The target is TsaE, a bacterial protein involved in making the tRNA modification threonylcarbamoyladenosine. The binder is an antibody Fv directed at a site where helices, strands and loops meet.

Target sequence: MTASEVYETASPEATEALGEALSKGFKSGDVIALIGELGAGKTCFVRGAAKGIGAVSRVKSPSFTLVNIYEGGKFALYHLDLYRLSNADEFYNAGLEEYVYARGVCVIEWADKVPALLKDCGVVIRFTHSGEKERVITVERRDE

Starting design: VH: QVQLQQSGAELVKPGASVKLSCKASGYTSTDYYFNWVRQRPEQGLEWIGWILLSKGVPQYNEKFKGKATLTTDTSSSTAYMQLSRLTSEDSAVYFCARRDRSDETLYWGQGTLVTVSA VL: DIVMTQSPATLSVTPGDRVSLSCRASQSIGKNLHWYQQKSHESPRLLIKYANELESGIPSRFSGSGSGSDFTLSINSVEPEDVGVYYCQNDDGLRFTFGAGTKLELK

Co-folded model of the target and the binder:
């Protein structure tokens, strides 16, 4: 069973605030896909989500510039940005699966670069423009 | 009631390999981790790695990469750890511990004694 | 990499004493700190989860406190059966980290 909720935001700050609010409902083990055009607010949302879980630090993986790790909150938040991947094989060869299946929440921008990965995303959040600064943000939760 | 049943004691020669098992029972979900921990005589606890039962995806402590290999059999709810190229430094009790994907705490098995002796 | 530092290494006590065991993390870990007891020849047993949540079946003389980087396990009135080694443990999502342990022994 799939549940869907729609939100409208009028600014990057509102998108960040939505991320903060929604992240309070995240549970360890959640894998969340963020889908939308470049500049649609995905990174703003992640910044808010990190605040909402109480993260106190952000650490880049020394081996993988695609990965930001938010620590110190109630669980780790792993932010993967797959924009620069050419194909799914690069994802597996880089060993990125460990972040998807580690304890904590994994938030994945451009998850459709790895189609098999979308099957493991229990939450899909879509960002669309509705104006210059306005966004429509659709949250789809999948049954497990 | 969930229980972890570890395989029996092993006596092996230096240079050999050994494969330890840990079977979970009383669980209907496969969405949990097996953790492996080494405790050498009179020493503390050393985390070896974890493996997610449902996906078979492992993570290792760097110290044990090349020494330990973790696998699972999802259908039997069993985790395995193969220890390679054993030396006397590998003589220890090896614990498995269950952790749910949503919980940060460990619930331990009884341990398996491995003795490496010429 | 998170380092967990436990002190003291050994604590000699008399039954009835109130004792405190320290665990310090090298960086903030929120309340993601768990305490285990290991008696001689046994596997570790969970005592306290999330810094201050007493596990079901554990005597109320045990309590935990702290958040961030400094944590304490307290035993209100030590009993002879409390002899053993006490470990703090953190799970950062990718790695587990144990402290070196505090050995509790009778004088």
């Amino acid at each position: 069973m799939t549940a869907s909720e729609v939100y409208e935001t009028a600014s990057p700050e509102a998108t960040e605030a939505l991320g903060e609010a929604l992240s309070k409902g995240f549970k360890s083990g959640d894998v969340i896909a963020l889908i939308g055009e470049l500049g649609a607010g995905k990174t703003c949302f992640v910044r808010g989500a990190a605040k909402g879980i109480g993260a106190v630090s952000r650490v880049k993986s020394p081996s993988f510039t695609l990965v930001n790790i938010y620590e110190g909150g109630k669980f780790a938040l792993y932010h993967l940005d797959l924009y620069r991947l050419s194909n799914a094989d690069e994802f597996y060869n880089a060993g990125l699966e460990e972040y998807v299946y580690a304890r904590g929440v994994c938030v994945i921008e451009w998850a459709d670069k790895v189609p098999a990965l979308l099957k493991d995303c229990g939450v899909v959040i879509r960002f669309t423009h509705s104006g210059e600064k306005e966004r429509v943000i659709t949250v789809e939760r999948r049954d497990e | 009631q969930v229980q972890l049943q570890q395989s029996g004691a092993e006596l092996v020669k230096p240079g050999a390999s050994v494969k330890l098992s840990c079977k979970a029972s009383g669980y209907t979900s496969t969405d949990y981790y097996f953790n492996w921990v080494r405790q050498r005589p009179e020493q503390g606890l050393e985390w070896i790695g974890w493996i997610l039962l449902s996906k078979g995806v492992p993570q290792y402590n760097e110290k044990f990469k090349g020494k330990a290999t973790l696998t699972t059999d999802t259908s039997s709810s069993t985790a395995y750890m193969q220890l390679s190229r054993l030396t006397s430094e590998d003589s220890a009790v090896y614990f498995c511990a269950r952790r749910d994907r949503s919980d940060e705490t460990l619930y331990w098995g009884q341990g398996t004694l491995v003795t490496v002796s010429a | 990499d998170i380092v967990m530092t436990q002190s003291p290494a050994t604590l000699s006590v008399t039954p009835g004493d109130r004792v405190s065991l320290s665990c310090r993390a090298s960086q903030s870990i929120g309340k993601n700190l768990h305490w285990y007891q290991q008696k001689s020849h046994e596997s570790p047993r969970l005592l306290i989860k999330y810094a201050n949540e007493l596990e079901s079946g554990i005597p109320s003389r045990f309590s935990g406190s702290g958040s961030g980087s400094d944590f304490t396990l307290s035993i209100n009135s030590v009993e002879p059966e409390d002899v053993g080694v006490y470990y703090c443990q953190n799970d950062d999502g990718l790695r587990f980290t144990f402290g070196a342990g505090t050995k509790l022994e009778l004088k």

Numbering is sequential along each chain. Binder residues are marked VH or VL, and unmarked residues belong to the target. The site includes Glu97, Glu98, Tyr101 and Asp120 in helices, Glu71 and Tyr78 in strands, and Ser28, Gly29, Ala102 and Arg103 in loops. All structures and effects are computed, and none has been confirmed by experiment. Each step modifies the running best, initially the starting design.

Step 1 changes VH arginine 101 to tyrosine in CDR-H3. The arginine rests against Gly29 and hydrogen-bonds through its backbone to Ser28. If tyrosine is introduced, the predicted verdict is severe impairment, and the substitution is dropped. No reliable pose emerges. A rigid ring may be a poor replacement for a flexible hydrogen-bond donor beside this loop.

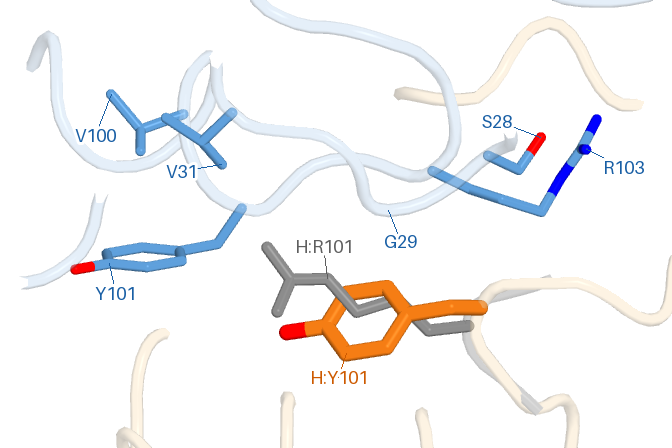
VH arginine 101 to tyrosine near Ser28, Gly29 and Tyr101, with the old side chain gray, the new one orange and target residues blue. Only one of the repeated predictions is pictured each time, with dashes for its possible hydrogen bonds; only those that persist from model to model count as bonds in the text.

Step 2 changes VL glycine 30 to serine in CDR-L1, where the glycine only grazes Gly72. Relative to the running best, the variant is predicted to bind about the same, and glycine stays. Serine brushes Gly72 and Gly73, apparently too lightly to matter.

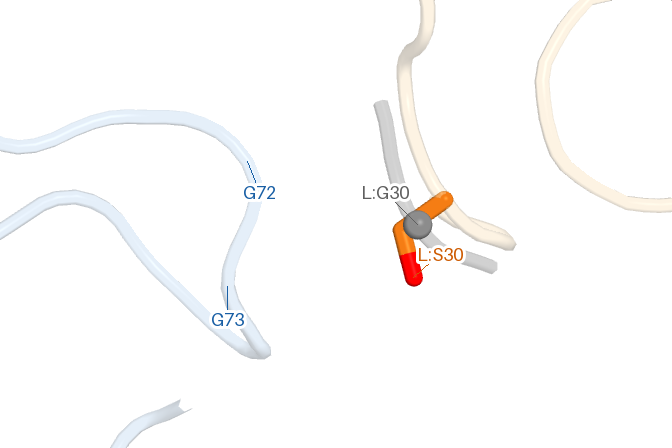
VL glycine 30 to serine beside Gly72 and Gly73.

Step 3 changes VH aspartate 100 to threonine in CDR-H3. The aspartate has only marginal contact with Arg103. In the model, this substitution lowers affinity sharply, and it is discarded. The complex has no dependable pose. So faint a contact does not explain the loss, though aspartate may help shape its own loop.

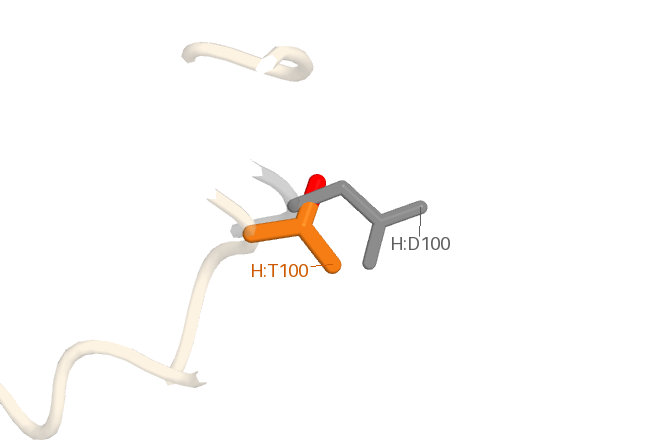
VH aspartate 100 to threonine, with no target residue close enough to be drawn.

Step 4 changes VH tyrosine 33 to histidine in CDR-H1 and VH glutamate 104 to proline in CDR-H3. The tyrosine lies against Arg103 and hydrogen-bonds to the backbone of Tyr101 and Arg103, while the glutamate forms a salt bridge with Arg103. The predicted binding verdict is improvement, and both are carried forward. Histidine keeps the bond to Tyr101 and packs against Ala102. Proline scarcely reaches Arg103, and VL Gln27 loses its hydrogen bond to Glu71. A smaller polar ring or a stiffer CDR-H3 could be responsible, but their contributions cannot be separated.

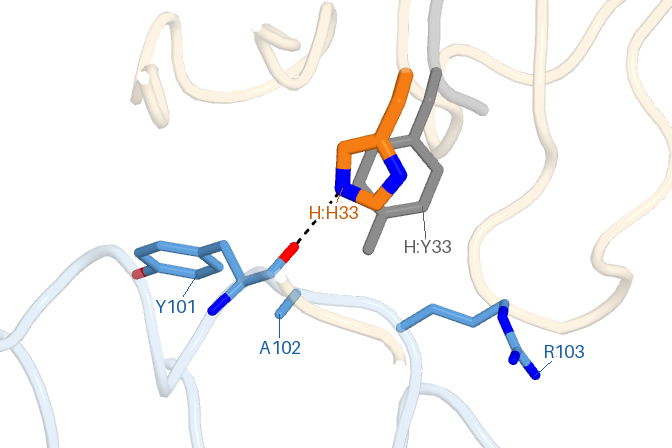
VH tyrosine 33 to histidine beside Tyr101, Ala102 and Arg103.

Step 5 changes VH arginine 101 to leucine and VH serine 102 to glutamine. The arginine now contacts Ser28, Gly29 and Tyr101, with side-chain hydrogen bonds to the backbone of Gly29 and Val100. The serine skims Ser28 and Arg103. The pair is predicted to render the binder far less potent, and neither is kept. No trustworthy pose is found. Leucine cannot supply the arginine's side-chain bonds, although glutamine may also contribute to the loss.

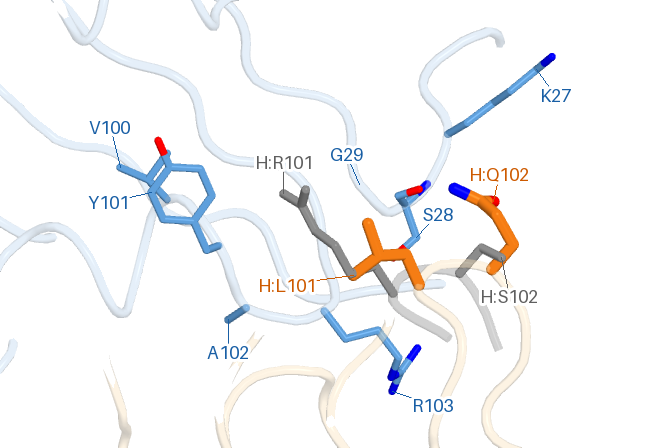
VH arginine 101 to leucine and VH serine 102 to glutamine, laid onto the earlier pose near Ser28, Gly29, Val100 and Arg103.

Step 6 changes VH arginine 99 to glutamine in CDR-H3. The arginine presses against Arg103, bringing two positive charges together. Owing to this substitution, the modelled complex strengthens and becomes the running best. Glutamine preserves the packing, and the backbones of VH Asp100 and VH Asp103 gain hydrogen bonds to Arg103, while that of VL Asp91 loses one. Relief of charge repulsion probably lets CDR-H3 settle around Arg103.

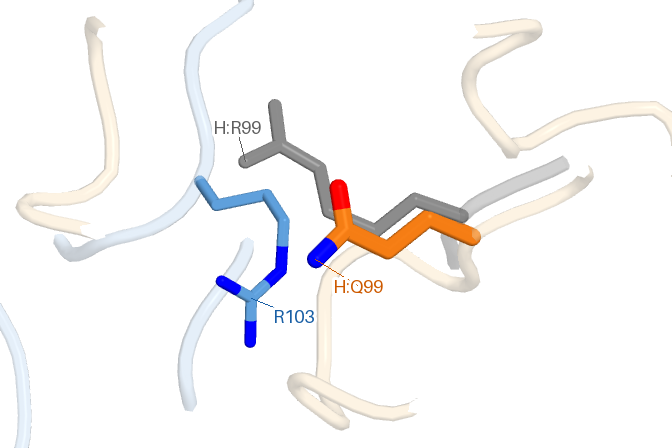
VH arginine 99 to glutamine beside Arg103.

Step 7 changes VH histidine 33 to leucine. The histidine touches Ala102 and hydrogen-bonds to the Tyr101 backbone. With leucine introduced, the predicted result is major impairment, so histidine stays. Leucine packs against Arg103 instead, and VH Asp100 loses its bond to that residue. The position seems to need a donor for the Tyr101 backbone, which tyrosine and histidine both provide.

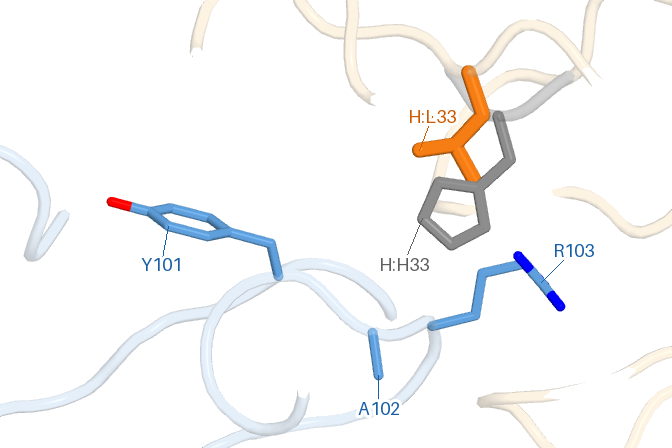
VH histidine 33 to leucine among Tyr101, Ala102 and Arg103.

Step 8 changes VL aspartate 91 to leucine in CDR-L3, where the aspartate forms a salt bridge with Arg103. Relative to the running best, the variant is expected to bind worse and is set aside. Leucine merely rests against Arg103. VH Arg101 gains a bond to Gly29, but those from VH Asp100 and VH Asp103 to Arg103, and from VH Gln59 to Glu98, disappear. The negative charge likely holds Arg103 in place for its other partners.

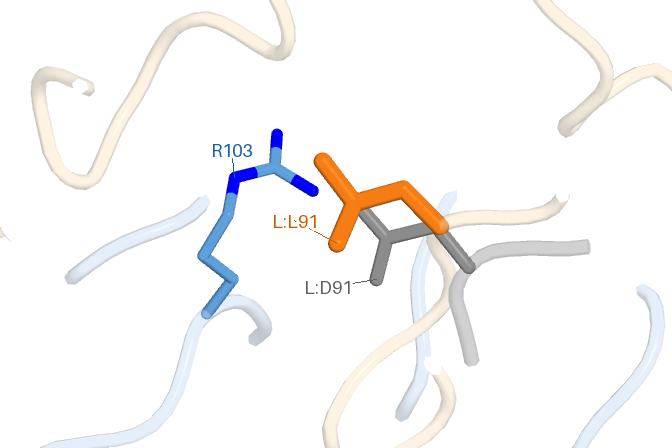
VL aspartate 91 to leucine beside Arg103.

Step 9 changes VH arginine 101 to serine. The arginine here contacts Ser28, Gly29 and Tyr101 and donates hydrogen bonds to the backbone of Val100 and Ala102. The computed effect is lower affinity, and arginine is retained. Serine bonds through its backbone to Ser28 and Arg103 but reproduces none of the side-chain contacts, and VH His33 leaves Ala102. Together with the tyrosine and leucine variants, this suggests a need for both length and multiple donors.

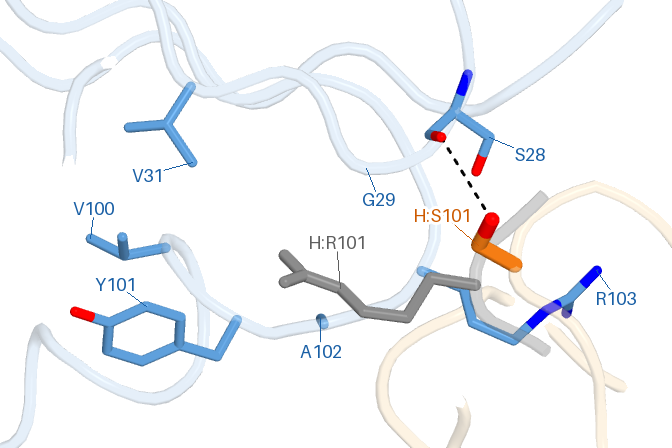
VH arginine 101 to serine near Ser28, Gly29, Val100 and Ala102.

Step 10 changes VH leucine 52 to histidine in CDR-H2, where the leucine lies against Tyr101. The predicted verdict is improved binding, and histidine joins the running best. It also packs against Tyr101, while Glu98 gains contact with VH Val57 and loses it with VL Leu94. A flat ring may suit the tyrosine better, though the contacts leave the reason open.

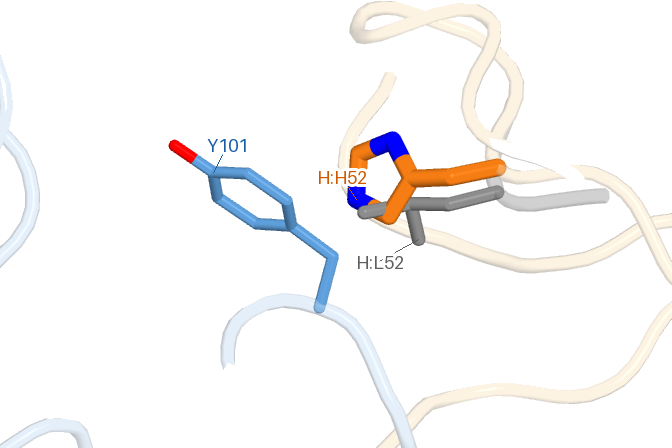
VH leucine 52 to histidine beside Tyr101.

Step 11 changes VH proline 104 to glutamine. The proline makes only glancing contact with Arg103. The substitution is expected to leave the binder much less potent and is rejected. Glutamine reaches Phe75, while VH Arg101 leaves Gly29, alters its bond to Ser28 and pairs with Asp30. VH Val57 also loses Glu98. These shifts suggest that proline helps by constraining CDR-H3.

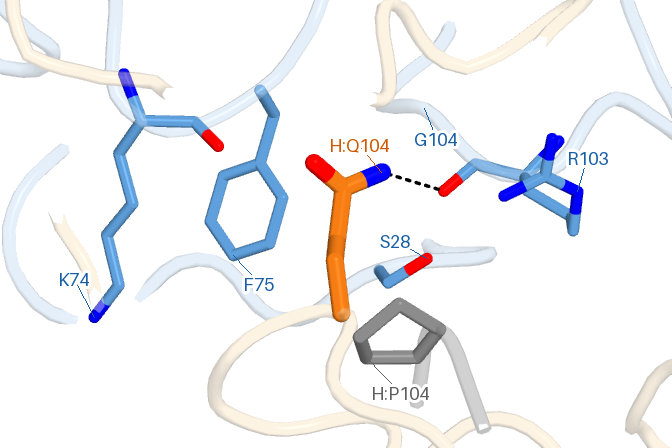
VH proline 104 to glutamine near Phe75 and Arg103.

Step 12 changes VH lysine 55 to asparagine in CDR-H2. The lysine lies along Tyr101 and forms a salt bridge with Asp120. Owing to the substitution, the modelled complex weakens greatly, so lysine remains. Asparagine still touches Tyr101, which points to the missing charge pair as the likely cause.

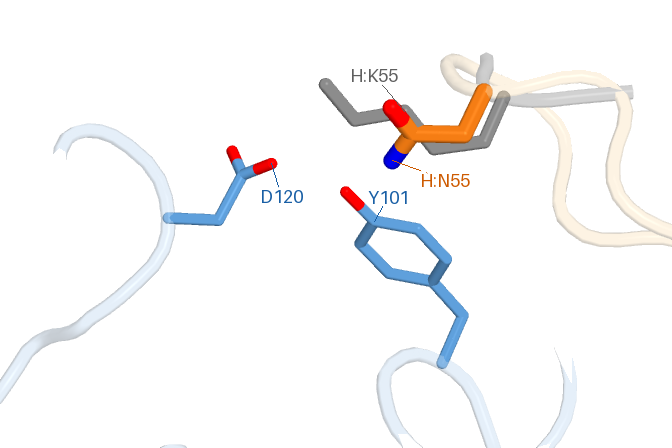
VH lysine 55 to asparagine near Tyr101 and Asp120.

Step 13 changes VL serine 28 to leucine, VL glycine 30 to tyrosine and VL leucine 94 to asparagine. In CDR-L1, the serine grazes Val56 and Gly72, and the glycine grazes Gly72. In CDR-L3, the leucine packs against Tyr78, Tyr99 and Ala102. If all three are introduced, the predicted verdict is improvement, and they are carried forward. VL Leu28 meets Val56, VL Tyr30 covers Gly73 and Lys74, and VL Asn94 hydrogen-bonds to Glu71 and Tyr78. VL Asp92 gains a backbone bond to Ala76, and VH Arg101 adds bonds to Gly29 and Arg103. Fuller packing and better polar pairing may both help, but no substitution can be credited alone.

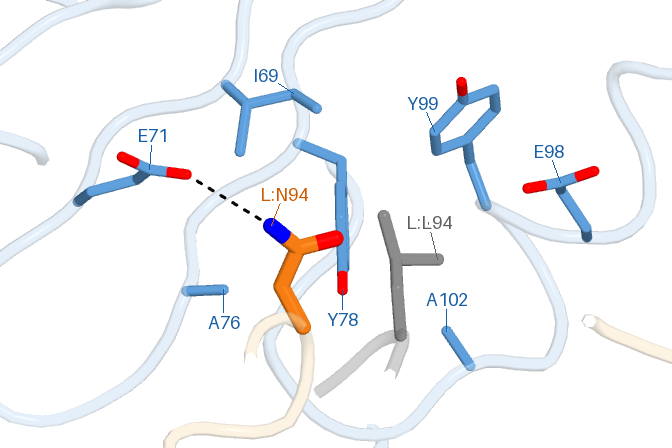
VL leucine 94 to asparagine near Glu71, Tyr78, Tyr99 and Ala102.

Step 14 changes VH glutamine 99 to tyrosine at a position that packs against Arg103. Relative to the running best, the variant is predicted to bind far worse, and glutamine stays. Tyrosine keeps the packing and adds a hydrogen bond to Arg103, but VH Asp100 loses its own, and VH Trp50 and VH Val57 part from Glu98. The bulky ring probably displaces its neighbours.

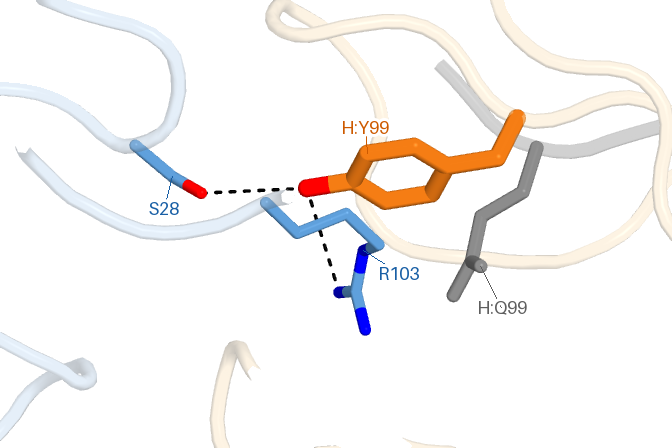
VH glutamine 99 to tyrosine near Ser28 and Arg103.

The overall best is the design from step 13, which has a confidently modelled interface and is predicted to bind far better than the start. It carries VH His33, VH His52, VH Gln99, VH Pro104, VL Leu28, VL Tyr30 and VL Asn94.

Final design: VH: QVQLQQSGAELVKPGASVKLSCKASGYTSTDYHFNWVRQRPEQGLEWIGWIHLSKGVPQYNEKFKGKATLTTDTSSSTAYMQLSRLTSEDSAVYFCARQDRSDPTLYWGQGTLVTVSA VL: DIVMTQSPATLSVTPGDRVSLSCRASQLIYKNLHWYQQKSHESPRLLIKYANELESGIPSRFSGSGSGSDFTLSINSVEPEDVGVYYCQNDDGNRFTFGAGTKLELK

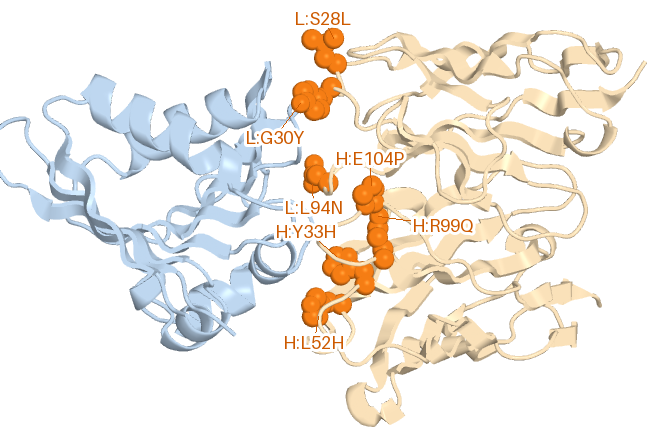
The whole final complex, with the target pale blue, the binder pale orange and side chains that differ from the start as orange spheres.

The predictions favor an interface built around Arg103 and Tyr101. Arg103 is best met by a negative charge at VL 91 and a neutral, moderately sized side chain at VH 99, with aspartate at VH 100 and proline at VH 104 apparently supporting the loop. The backbone from Val100 to Ala102 calls for donors, namely histidine at VH 33 and arginine at VH 101. Histidine at VH 52 suits the Tyr101 ring, and lysine at VH 55 supplies the charge for Asp120. Larger side chains at VL 28 and VL 30 and a polar one at VL 94 are favored as a set. The models argue against positive charge or a bulky ring at VH 99, leucine in place of the polar partners at VH 33 and VL 91, and giving up VH Lys55, VH Asp100, VH Arg101 or VH Pro104.